Antibody Fv variants against a Caudoviricetes DNA ligase

Target, DNA ligase from Caudoviricetes: MARPSTPKMPVSKTLISEVLQRVSNAKTKAAKVEILQEYKSPALTKILLCNFAKSIGFVFPSGETPYTPSERPAGVEHQLLFTEHRMIDKMITKTVNGVTLYGCSGAPKPRIQQIKKEQLWIQLLEVLHADEAAILDAIKDKQLHKRYKITRQNVIDAFPELGLQDE

Starting Fv, with heavy and light chains each numbered sequentially: VH: QVQLVQSGAEVKKPGASVKVSCKASGYTFTIRVIHWVRQAPGQGLEWVGWINPYSGSTFYAQKFRGRVTMTRDTSISTAYMELSRLRSDDTAVYYCARLLTYLRGENDAYWGRGTLVTVSS VL: QAVLTQPPSVSGAPGQRVTISCTGSSSNTGAFLGFHWYQQLPGTAPKLLIYGDDLRPSGVPDRFSGSKSGTSASLAITGLQAEDEADYYCQSTDNRSPEWVFGGGTQLTVL

This is the structural model for those sequences.
């Protein structure tokens, strides 16, 4: 009897949680790297960058975000990280030579009020598929490892363009 | 000061192999990916692939898969690119380089001077 | 697969402004890294000229500038000088694979 193969999912329609679960379940470092590279997307690389880069943080307090996970019925469209990952850019900081810069562009001062960012964060978590919202809340605290067996070295090997090896 | 010093020019016959070296200095060799980029005479830059010197992990442009092997020797801070089954259109200058990453900006782009590989009968 | 398209050549007289375009495919949009530009003078290795779409390294004159609109990047050179005669390459990474991509290059001639 032929062994079933895992079907290759289209990158544009794949939940990031499904990709991370496949990486987590892979038995070797080489297999994990191959899956990461096969499913590369701006959303996947941003999630991994935010979780693993020491210089990147979120502007929110640590601890579970008080949001209501989506319970929308099967067949109802959720927003996807594949399209919504750009909202993360408004929520992060970069530390460069001991100086904190805001957003993806690296502004010296926040451009959006903190209370507004917190509202946008909760709104984002609530419109996403529940599994993808859980990923965002985990990476906010650098806790992706609690959900998936994916190491910093796996990401360095798959995506050297992120520059994690320099930290 | 960061330097990437490459091996000298090579002349090869079709069907042979060539191995070009790139010795790094001025930084910790294992923390930065080394890229290989070639340029045929009168032509543009063509990315060949990269090697992560820490793990040995590599990725090759599709055009070169099956013919290129990138390795390194961390004890002498040297990266290597070997291209096999050479043909005349492999004649090019082969550069090693550190290229930019998301987390590092202007201070990450360093190129070797290039190694001319000539493939002729 | 990933492709960056540049015009093969551009020209201008001293003092003029020239632009060089770089158009990516749907999978090569400069998402995380942006578009980078390299200058290659005859007989030399490439040199970084612009990074992250529009950032200029120290030592690069401000008459060189970059921009991005959608999936396209542009390099502008104002106050054109004879020493600007060179080849110019854009570069990015692919959104969907670990590939790094250079444009085909643009030969700038100063008349």
């Amino acid at each position: 009897m032929a062994r079933p193969s895992t079907p290759k999912m289209p990158v544009s329609k794949t939940l990031i949680s499904e990709v991370l679960q496949r990486v987590s379940n892979a038995k070797t470092k080489a297999a994990k790297v191959e899956i990461l590279q096969e499913y590369k997307s701006p959303a996947l690389t941003k999630i991994l960058l935010c979780n693993f880069a020491k210089s990147i943080g979120f502007v929110f307090p640590s601890g579970e975000t008080p949001y209501t996970p989506s319970e929308r019925p099967a067949g109802v469209e959720h927003q996807l990280l594949f399209t919504e990952h750009r909202m993360i850019d408004k929520m992060i900081t970069k530390t460069v030579n001991g100086v904190t810069l805001y957003g993806c562009s690296g502004a010296p001062k926040p451009r959006i009020q903190q209370i507004k960012k917190e509202q946008l964060w909760i709104q984002l978590l609530e419109v996403l598929h529940a599994d993808e919202a859980a990923i965002l809340d985990a990476i906010k605290d650098k806790q992706l490892h609690k959900r998936y067996k994916i190491t910093r070295q796996n990401v360095i090997d798959a995506f050297p363009e992120l520059g994690l090896q320099d930290e | 000061q960061v330097q990437l010093v490459q091996s000298g020019a090579e002349v090869k016959k079709p069907g042979a192999s060539v191995k070009v070296s790139c010795k790094a200095s001025g930084y910790t060799f294992t923390i930065r990916v080394i890229h290989w980029v070639r340029q045929a005479p009168g032509q543009g830059l063509e990315w060949v692939g990269w090697i992560n010197p820490y793990s040995g992990s590599t990725f090759y442009a599709q055009k070169f898969r099956g013919r290129v092997t990138m390795t390194r020797d961390t004890s002498i801070s040297t990266a290597y690119m070997e291209l096999s089954r050479l043909r005349s259109d492999d004649t090019a200058v082969y550069y090693c380089a550190r290229l930019l990453t998301y987390l590092r900006g202007e201070n990450d782009a360093y190129w070797g001077r290039g190694t001319l590989v000539t493939v002729s009968s | 697969q990933a492709v960056l398209t540049q015009p093969p050549s551009v020209s201008g007289a001293p003092g003029q402004r020239v632009t060089i375009s770089c158009t990516g495919s749907s999978s090569n949009t400069g998402a995380f890294l942006g578009f980078h530009w390299y200058q290659q003078l005859p007989g030399t290795a490439p040199k970084l000229l612009i990074y992250g779409d529009d950032l200029r390294p120290s030592g690069v004159p401000d008459r060189f500038s970059g921009s991005k609109s959608g999936t396209s990047a542009s390099l502008a050179i104002t106050g054109l000088q004879a020493e600007d005669e060179a080849d110019y390459y854009c570069q990015s990474t692919d959104n969907r694979s670990p590939e790094w991509v250079f444009g085909g290059g643009t030969q700038l001639t100063v008349l």

The structures and binding changes described here are computed predictions, not laboratory measurements.

Step 1. Heavy p.Arg32His/p.Ser55His changes the partners of two target aspartates: heavy Arg32 forms a salt bridge with target Asp166, and heavy Ser55 hydrogen-bonds to target Asp157. The predicted grip on the target loosens sharply, so the starting design remains the reference. The variant cannot be placed on the target with confidence. Histidine, mostly uncharged and much bulkier than serine, may reproduce neither interaction, though the two effects cannot be separated.

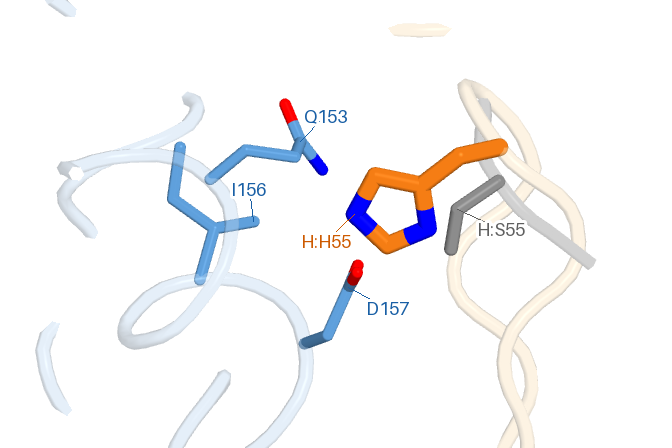
Heavy p.Ser55His is laid onto the earlier design's pose, with the old side chain gray, the new one orange, and target Gln153, Ile156 and Asp157 blue. Each close-up shows one of several predicted models, with close polar atoms joined by dashes; the text counts only contacts that most of the models share.

Step 2. Heavy p.Ile31Leu/p.Phe59His replaces an isoleucine that grazes target Gln165 and Asp166 and a phenylalanine that rests on target Gln37. The computed binding outlook is strongly negative. No reliable binding mode emerges. A smaller, more polar ring may cover target Gln37 less well, but the altered branching at heavy 31 could also matter.

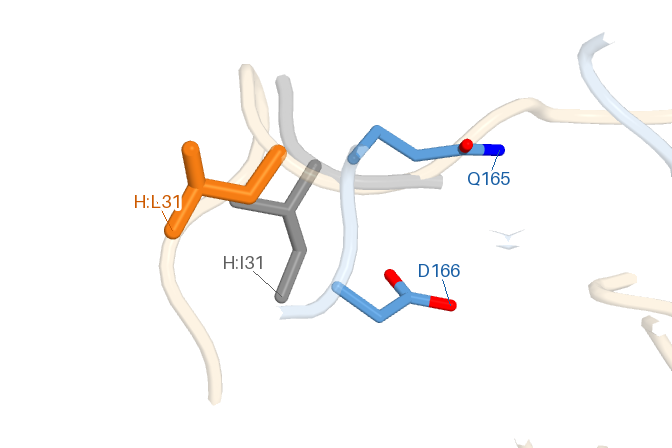
Heavy p.Ile31Leu is shown with target Gln165 and Asp166.

Step 3. Heavy p.Arg32Tyr/p.Arg104Ser exchanges two arginines that both lie against target Asp166, the first forming the salt bridge. The pair is predicted to leave the Fv a far weaker binder. Its position on the target is too uncertain to read contacts from. Removing both positive charges beside a carboxylate, with none supplied in return, is a plausible cause.

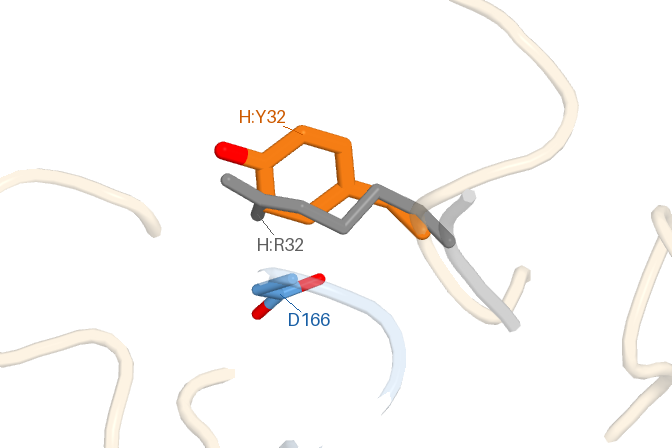
Heavy p.Arg32Tyr is shown beside target Asp166.

Step 4. Heavy p.Tyr54His/light p.Asn95Pro alters a tyrosine lying on target Gln153 and an asparagine lying on target Pro42. The modelled grip becomes much looser. There is no trustworthy complex to inspect. Proline could distort the light CDR3 backbone, histidine could offer target Gln153 too little surface, or both could contribute.

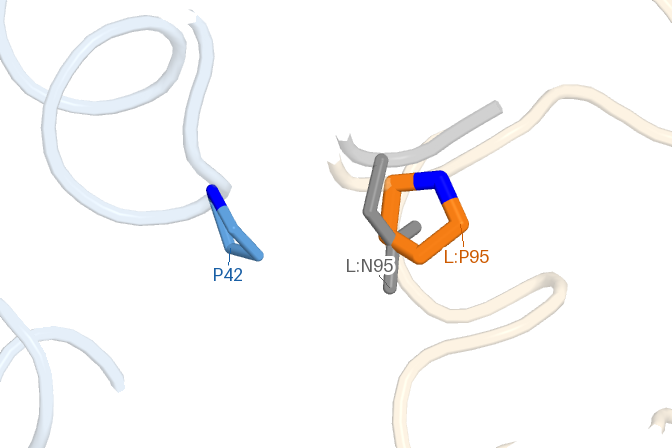
Light p.Asn95Pro is shown with target Pro42.

Step 5. Heavy p.Arg32Tyr/light p.Asp53Asn replaces the arginine paired with target Asp166, along with an aspartate that has no consistent target contact. The predicted outlook for binding is strongly negative. The Fv finds no well-defined placement. Loss of the salt bridge is the likelier cause in this background, since light 53 has no evident role at the interface.

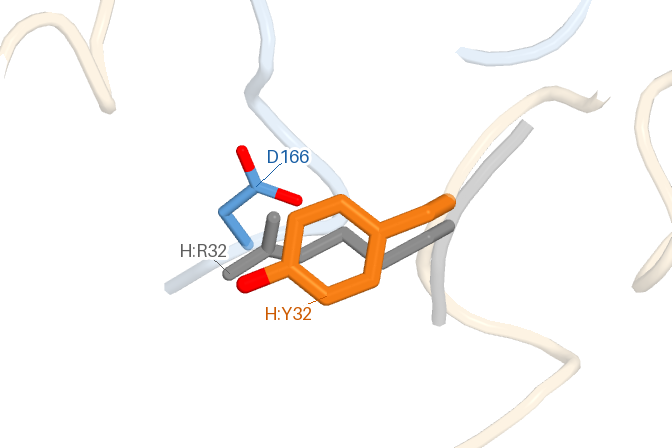
Heavy p.Arg32Tyr is drawn with target Asp166.

Step 6. Heavy p.Ile31Lys/p.Arg104Ser changes the isoleucine skimming target Gln165 and Asp166 and the CDR3 arginine set against Asp166. This is expected to leave the Fv a far stronger binder, and the variant becomes the reference. Heavy Lys31 only brushes the same two target residues, and heavy Ser104 just reaches target Asp166, while heavy Tyr102 gains a backbone hydrogen bond to target Lys94. Lysine may preserve positive charge near the aspartate while the small serine lets heavy CDR3 settle, but this comparison credits neither replacement alone.

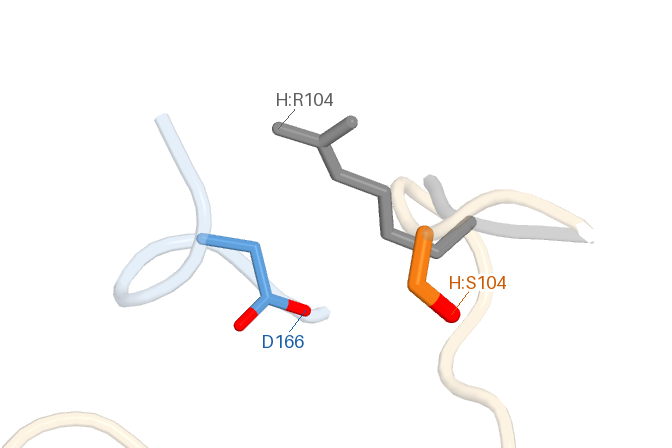
Heavy p.Arg104Ser is shown beside target Asp166.

Step 7. Heavy p.Leu103Tyr/light p.Asn95Ser involves both CDR3 loops. Heavy Leu103 sits among target Leu49, Ala53, Leu162, Gly163, Leu164 and Glu167, sharing a main-chain hydrogen bond with target Leu162, while light Asn95 contacts target Pro42. The predicted grip slackens greatly. No dependable arrangement of the complex is found. The leucine's largely hydrophobic niche probably cannot accept a longer, hydroxyl-tipped ring, although the light-chain serine may share the blame.

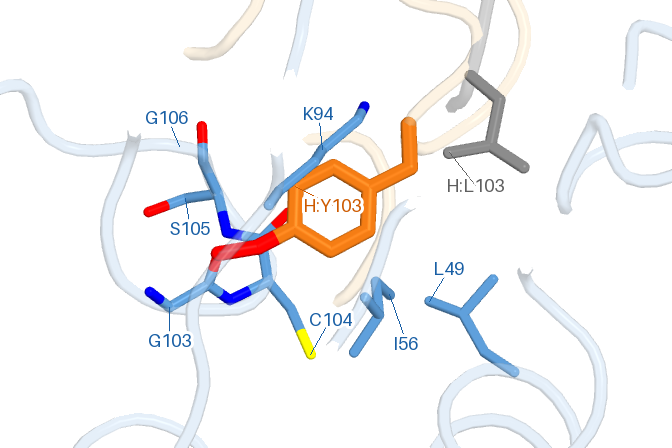
Heavy p.Leu103Tyr is shown among target residues including Leu49, Ile56, Lys94 and Cys104.

Step 8. Heavy p.Trp50Leu/p.Ser104Lys replaces the tryptophan lying against target Pro160 and the serine at the edge of target Asp166. The modelled binding outlook is strongly negative. The new contacts cannot be assigned with confidence. An indole gives proline a broad, flat face that leucine lacks, and lysine puts a long cation back at heavy 104, so either could be responsible.

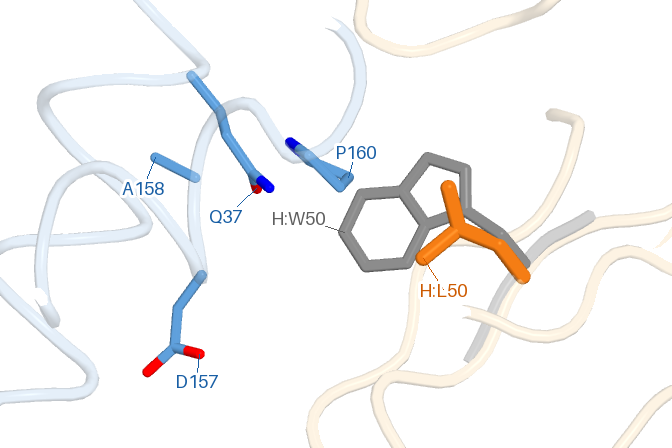
Heavy p.Trp50Leu is laid onto the earlier design's pose, with target Gln37, Asp157, Ala158 and Pro160.

Step 9. Light p.Thr93Tyr is a single replacement at a CDR3 residue in glancing contact with target Glu161. It is predicted to leave the Fv a much weaker binder. The variant has no convincing placement, but here the loss belongs to one position. Tyrosine is probably too large for the site, a reminder that slight contact with the target need not mean spare room.

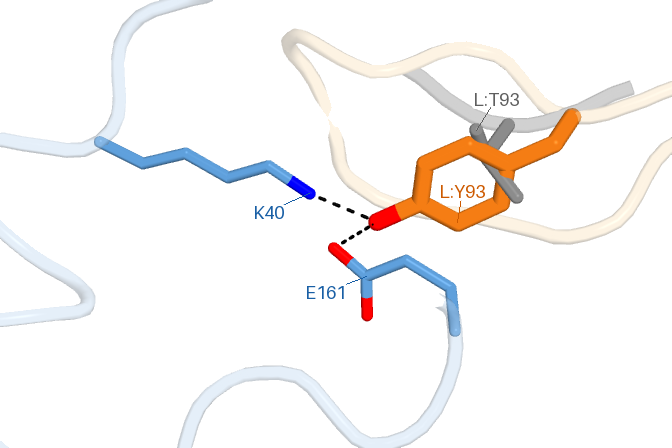
Light p.Thr93Tyr is shown with target Lys40 and Glu161.

Step 10. Heavy p.Arg32Tyr now comes alone, replacing the salt-bridge partner of target Asp166 in a reference that carries heavy Lys31 and Ser104. The computed grip tightens, and this variant becomes the reference. The tyrosine lies against target Asp166 without the salt bridge, and heavy Lys31 closes in on the same residue. This sequence differs from that of step 3 only by lysine instead of isoleucine at heavy 31, so that neighbor matters greatly. A polar side chain there may give the carboxylate a suitable partner once the arginines are gone.

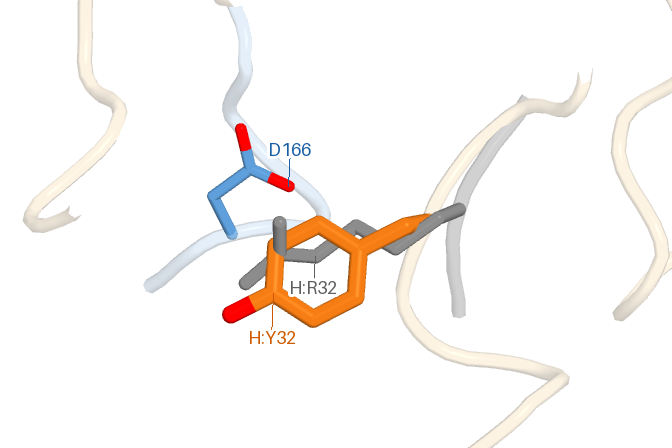
Heavy p.Arg32Tyr is shown next to target Asp166.

Step 11. Light p.Phe32Ile/p.Arg96Tyr changes a phenylalanine contacting target Thr45, Lys46, Leu49 and Leu162 and an arginine resting on target Phe82. The pair leaves the Fv a stronger binder in the prediction, and both replacements pass into the reference. Light Ile32 keeps those contacts except Leu49, while light Tyr96 spreads across target Ser41, Pro42 and Phe82. Heavy Ser104 also gains a hydrogen bond to target Asp166. An aromatic ring should suit a patch of proline and phenylalanine, though its share of the gain is not isolated.

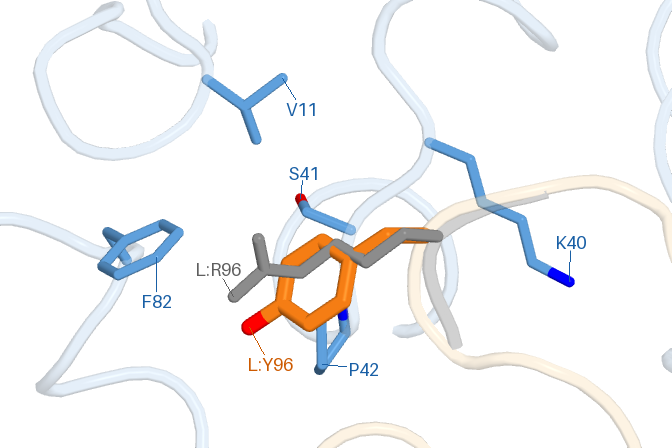
Light p.Arg96Tyr is shown with target Val11, Lys40, Ser41, Pro42 and Phe82.

Step 12. Light p.Ile32Leu/p.Tyr96Gln revisits the isoleucine on target Thr45, Lys46 and Leu162 and the tyrosine on target Ser41, Pro42 and Phe82. The predicted binding outlook is negative. Light Leu32 shifts to target Lys46, Leu49 and Cys104, light Gln96 merely grazes target Lys40, and light Ala31 loses target Pro42. Heavy Lys31 and Leu103 pick up target Gln165 and Ala53, respectively, which apparently does not offset the thinner coverage around target Pro42 and Phe82.

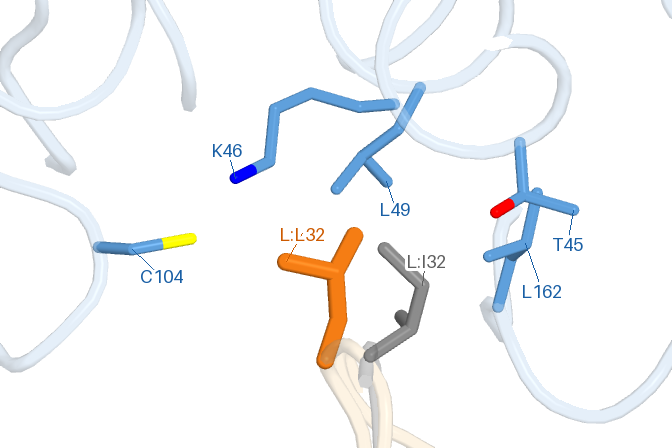
Light p.Ile32Leu is shown with target Thr45, Lys46, Leu49, Cys104 and Leu162.

Step 13. Light p.Asp53Asn neutralizes a CDR2 residue that makes no lasting contact with the target. It is expected to leave the Fv about as good a binder, and the reference keeps aspartate. The asparagine does not engage the target either, so this charge seems to matter little.

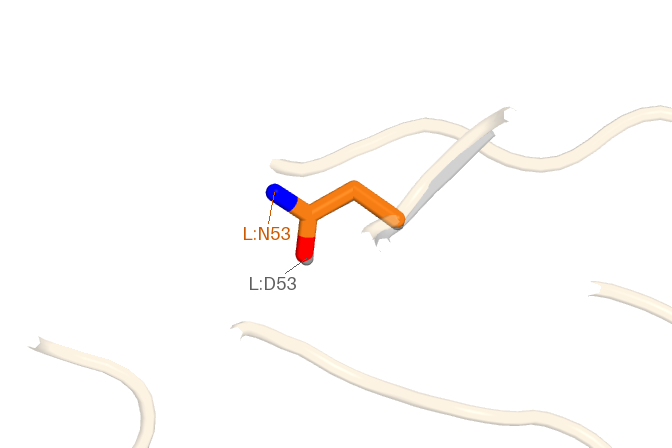
Light p.Asp53Asn is shown with no target residue near enough to draw.

Step 14. Light p.Asn95Thr replaces the asparagine against target Pro42. The modelled grip neither tightens nor loosens appreciably, and the reference stands. Threonine keeps the proline contact, while light Ile32 gains target Leu49 and light Ala31 loses target Pro42. These small shifts may cancel.

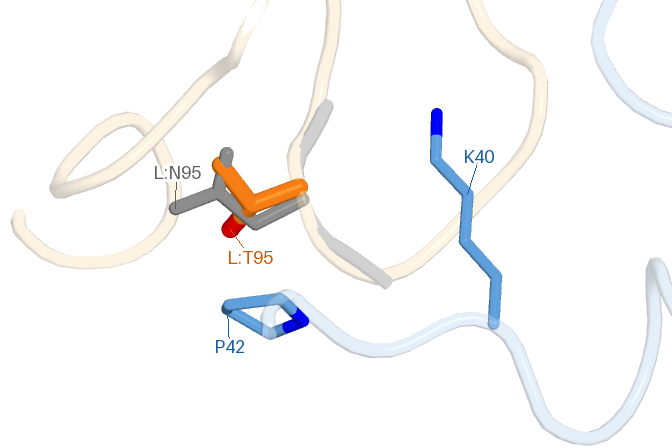
Light p.Asn95Thr is shown with target Lys40 and Pro42.

Step 15. Heavy p.Lys31His exchanges the lysine lying against target Asp166. The computed binding outlook is roughly neutral, so lysine stays. Histidine touches target Gln165 and Asp166 only lightly. Neither close packing nor a full positive charge seems essential here, and a polar hydrogen-bond donor may be enough.

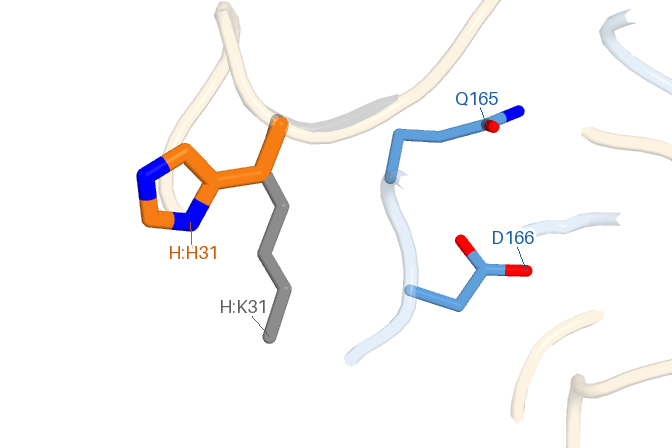
Heavy p.Lys31His is shown with target Gln165 and Asp166.

Step 16. Heavy p.Ser57His enlarges a CDR2 residue resting on target Asp157. It is predicted to leave the Fv an about equally good binder and is not carried forward. Histidine retains that contact and reaches target Val33, but heavy Tyr102 loses its backbone hydrogen bond to target Lys94. The added surface may simply balance the lost bond.

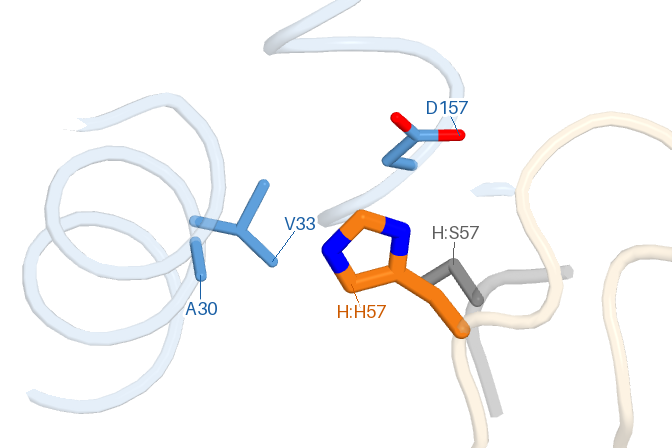
Heavy p.Ser57His is shown with target Ala30, Val33 and Asp157.

Step 17. Heavy p.Lys31Asn/p.Trp50Ser changes the lysine on target Asp166 and the tryptophan on target Pro160. The predicted grip loosens sharply. Heavy Asn31 only skims target Gln165 and Asp166, and heavy Ser50 makes no stable target contact. Light Ile32 also loses target Leu162, and light Thr93 loses target Glu161. Since similarly slight contact at heavy 31 is tolerated in step 15, the missing indole is the likelier cause, though it is never removed alone.

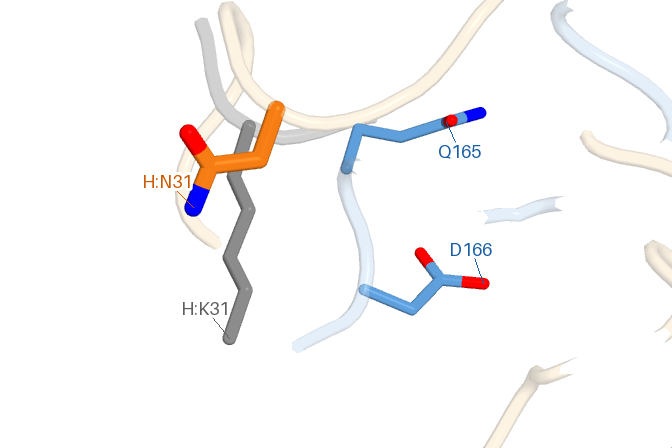
Heavy p.Lys31Asn is shown with target Gln165 and Asp166.

The best-ranked design is the reference from step 11, which carries heavy p.Ile31Lys/p.Arg32Tyr/p.Arg104Ser and light p.Phe32Ile/p.Arg96Tyr. It is predicted to bind far better than the start, and its interface is modelled with confidence.

Final Fv: VH: QVQLVQSGAEVKKPGASVKVSCKASGYTFTKYVIHWVRQAPGQGLEWVGWINPYSGSTFYAQKFRGRVTMTRDTSISTAYMELSRLRSDDTAVYYCARLLTYLSGENDAYWGRGTLVTVSS VL: QAVLTQPPSVSGAPGQRVTISCTGSSSNTGAILGFHWYQQLPGTAPKLLIYGDDLRPSGVPDRFSGSKSGTSASLAITGLQAEDEADYYCQSTDNYSPEWVFGGGTQLTVL

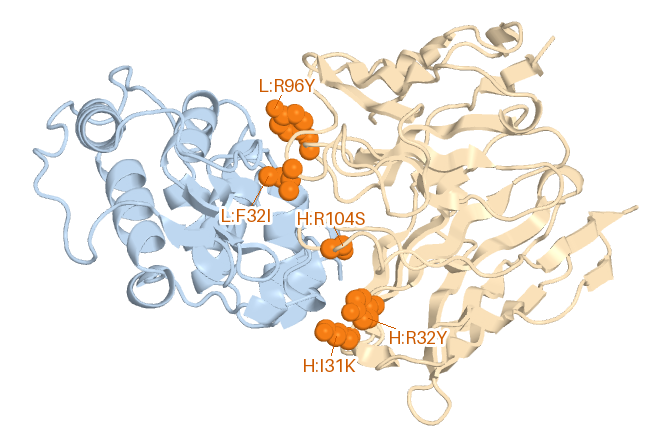
The whole final complex is shown with the target pale blue, the binder pale orange and the side chains that differ from the start as orange spheres.

The predictions favor a binder that holds the target's Pro160 to Leu164 stretch with well-fitted hydrophobic and aromatic side chains. Heavy Trp50 covers target Pro160, and light Trp100 and the compact light Thr93 meet target Glu161. Heavy Tyr102 and Leu103 lie against target Leu49 and Leu162 while hydrogen-bonding to the target backbone.

Around target Asp166, they favor a combination of lysine or histidine at heavy 31, tyrosine at heavy 32 and a small serine at heavy 104. Heavy Asn52 and Ser55 supply hydrogen bonds to target Asp157, and the rings of heavy Tyr54 and Phe59 cover target Gln153 and Gln37. On the light chain, Ile32 together with an aromatic Tyr96 suits the target surface around Pro42, Thr45, Lys46 and Phe82. There is some freedom at light 53, light 95 and heavy 57, which accept asparagine, threonine and histidine, respectively.

The predictions argue most directly against tyrosine at light 93 and against giving up both arginines near target Asp166 while heavy 31 is still isoleucine. On the less certain evidence of paired replacements, they also disfavor shrinking heavy Trp50, enlarging heavy Leu103, putting proline at light 95 and removing the ring at light 96.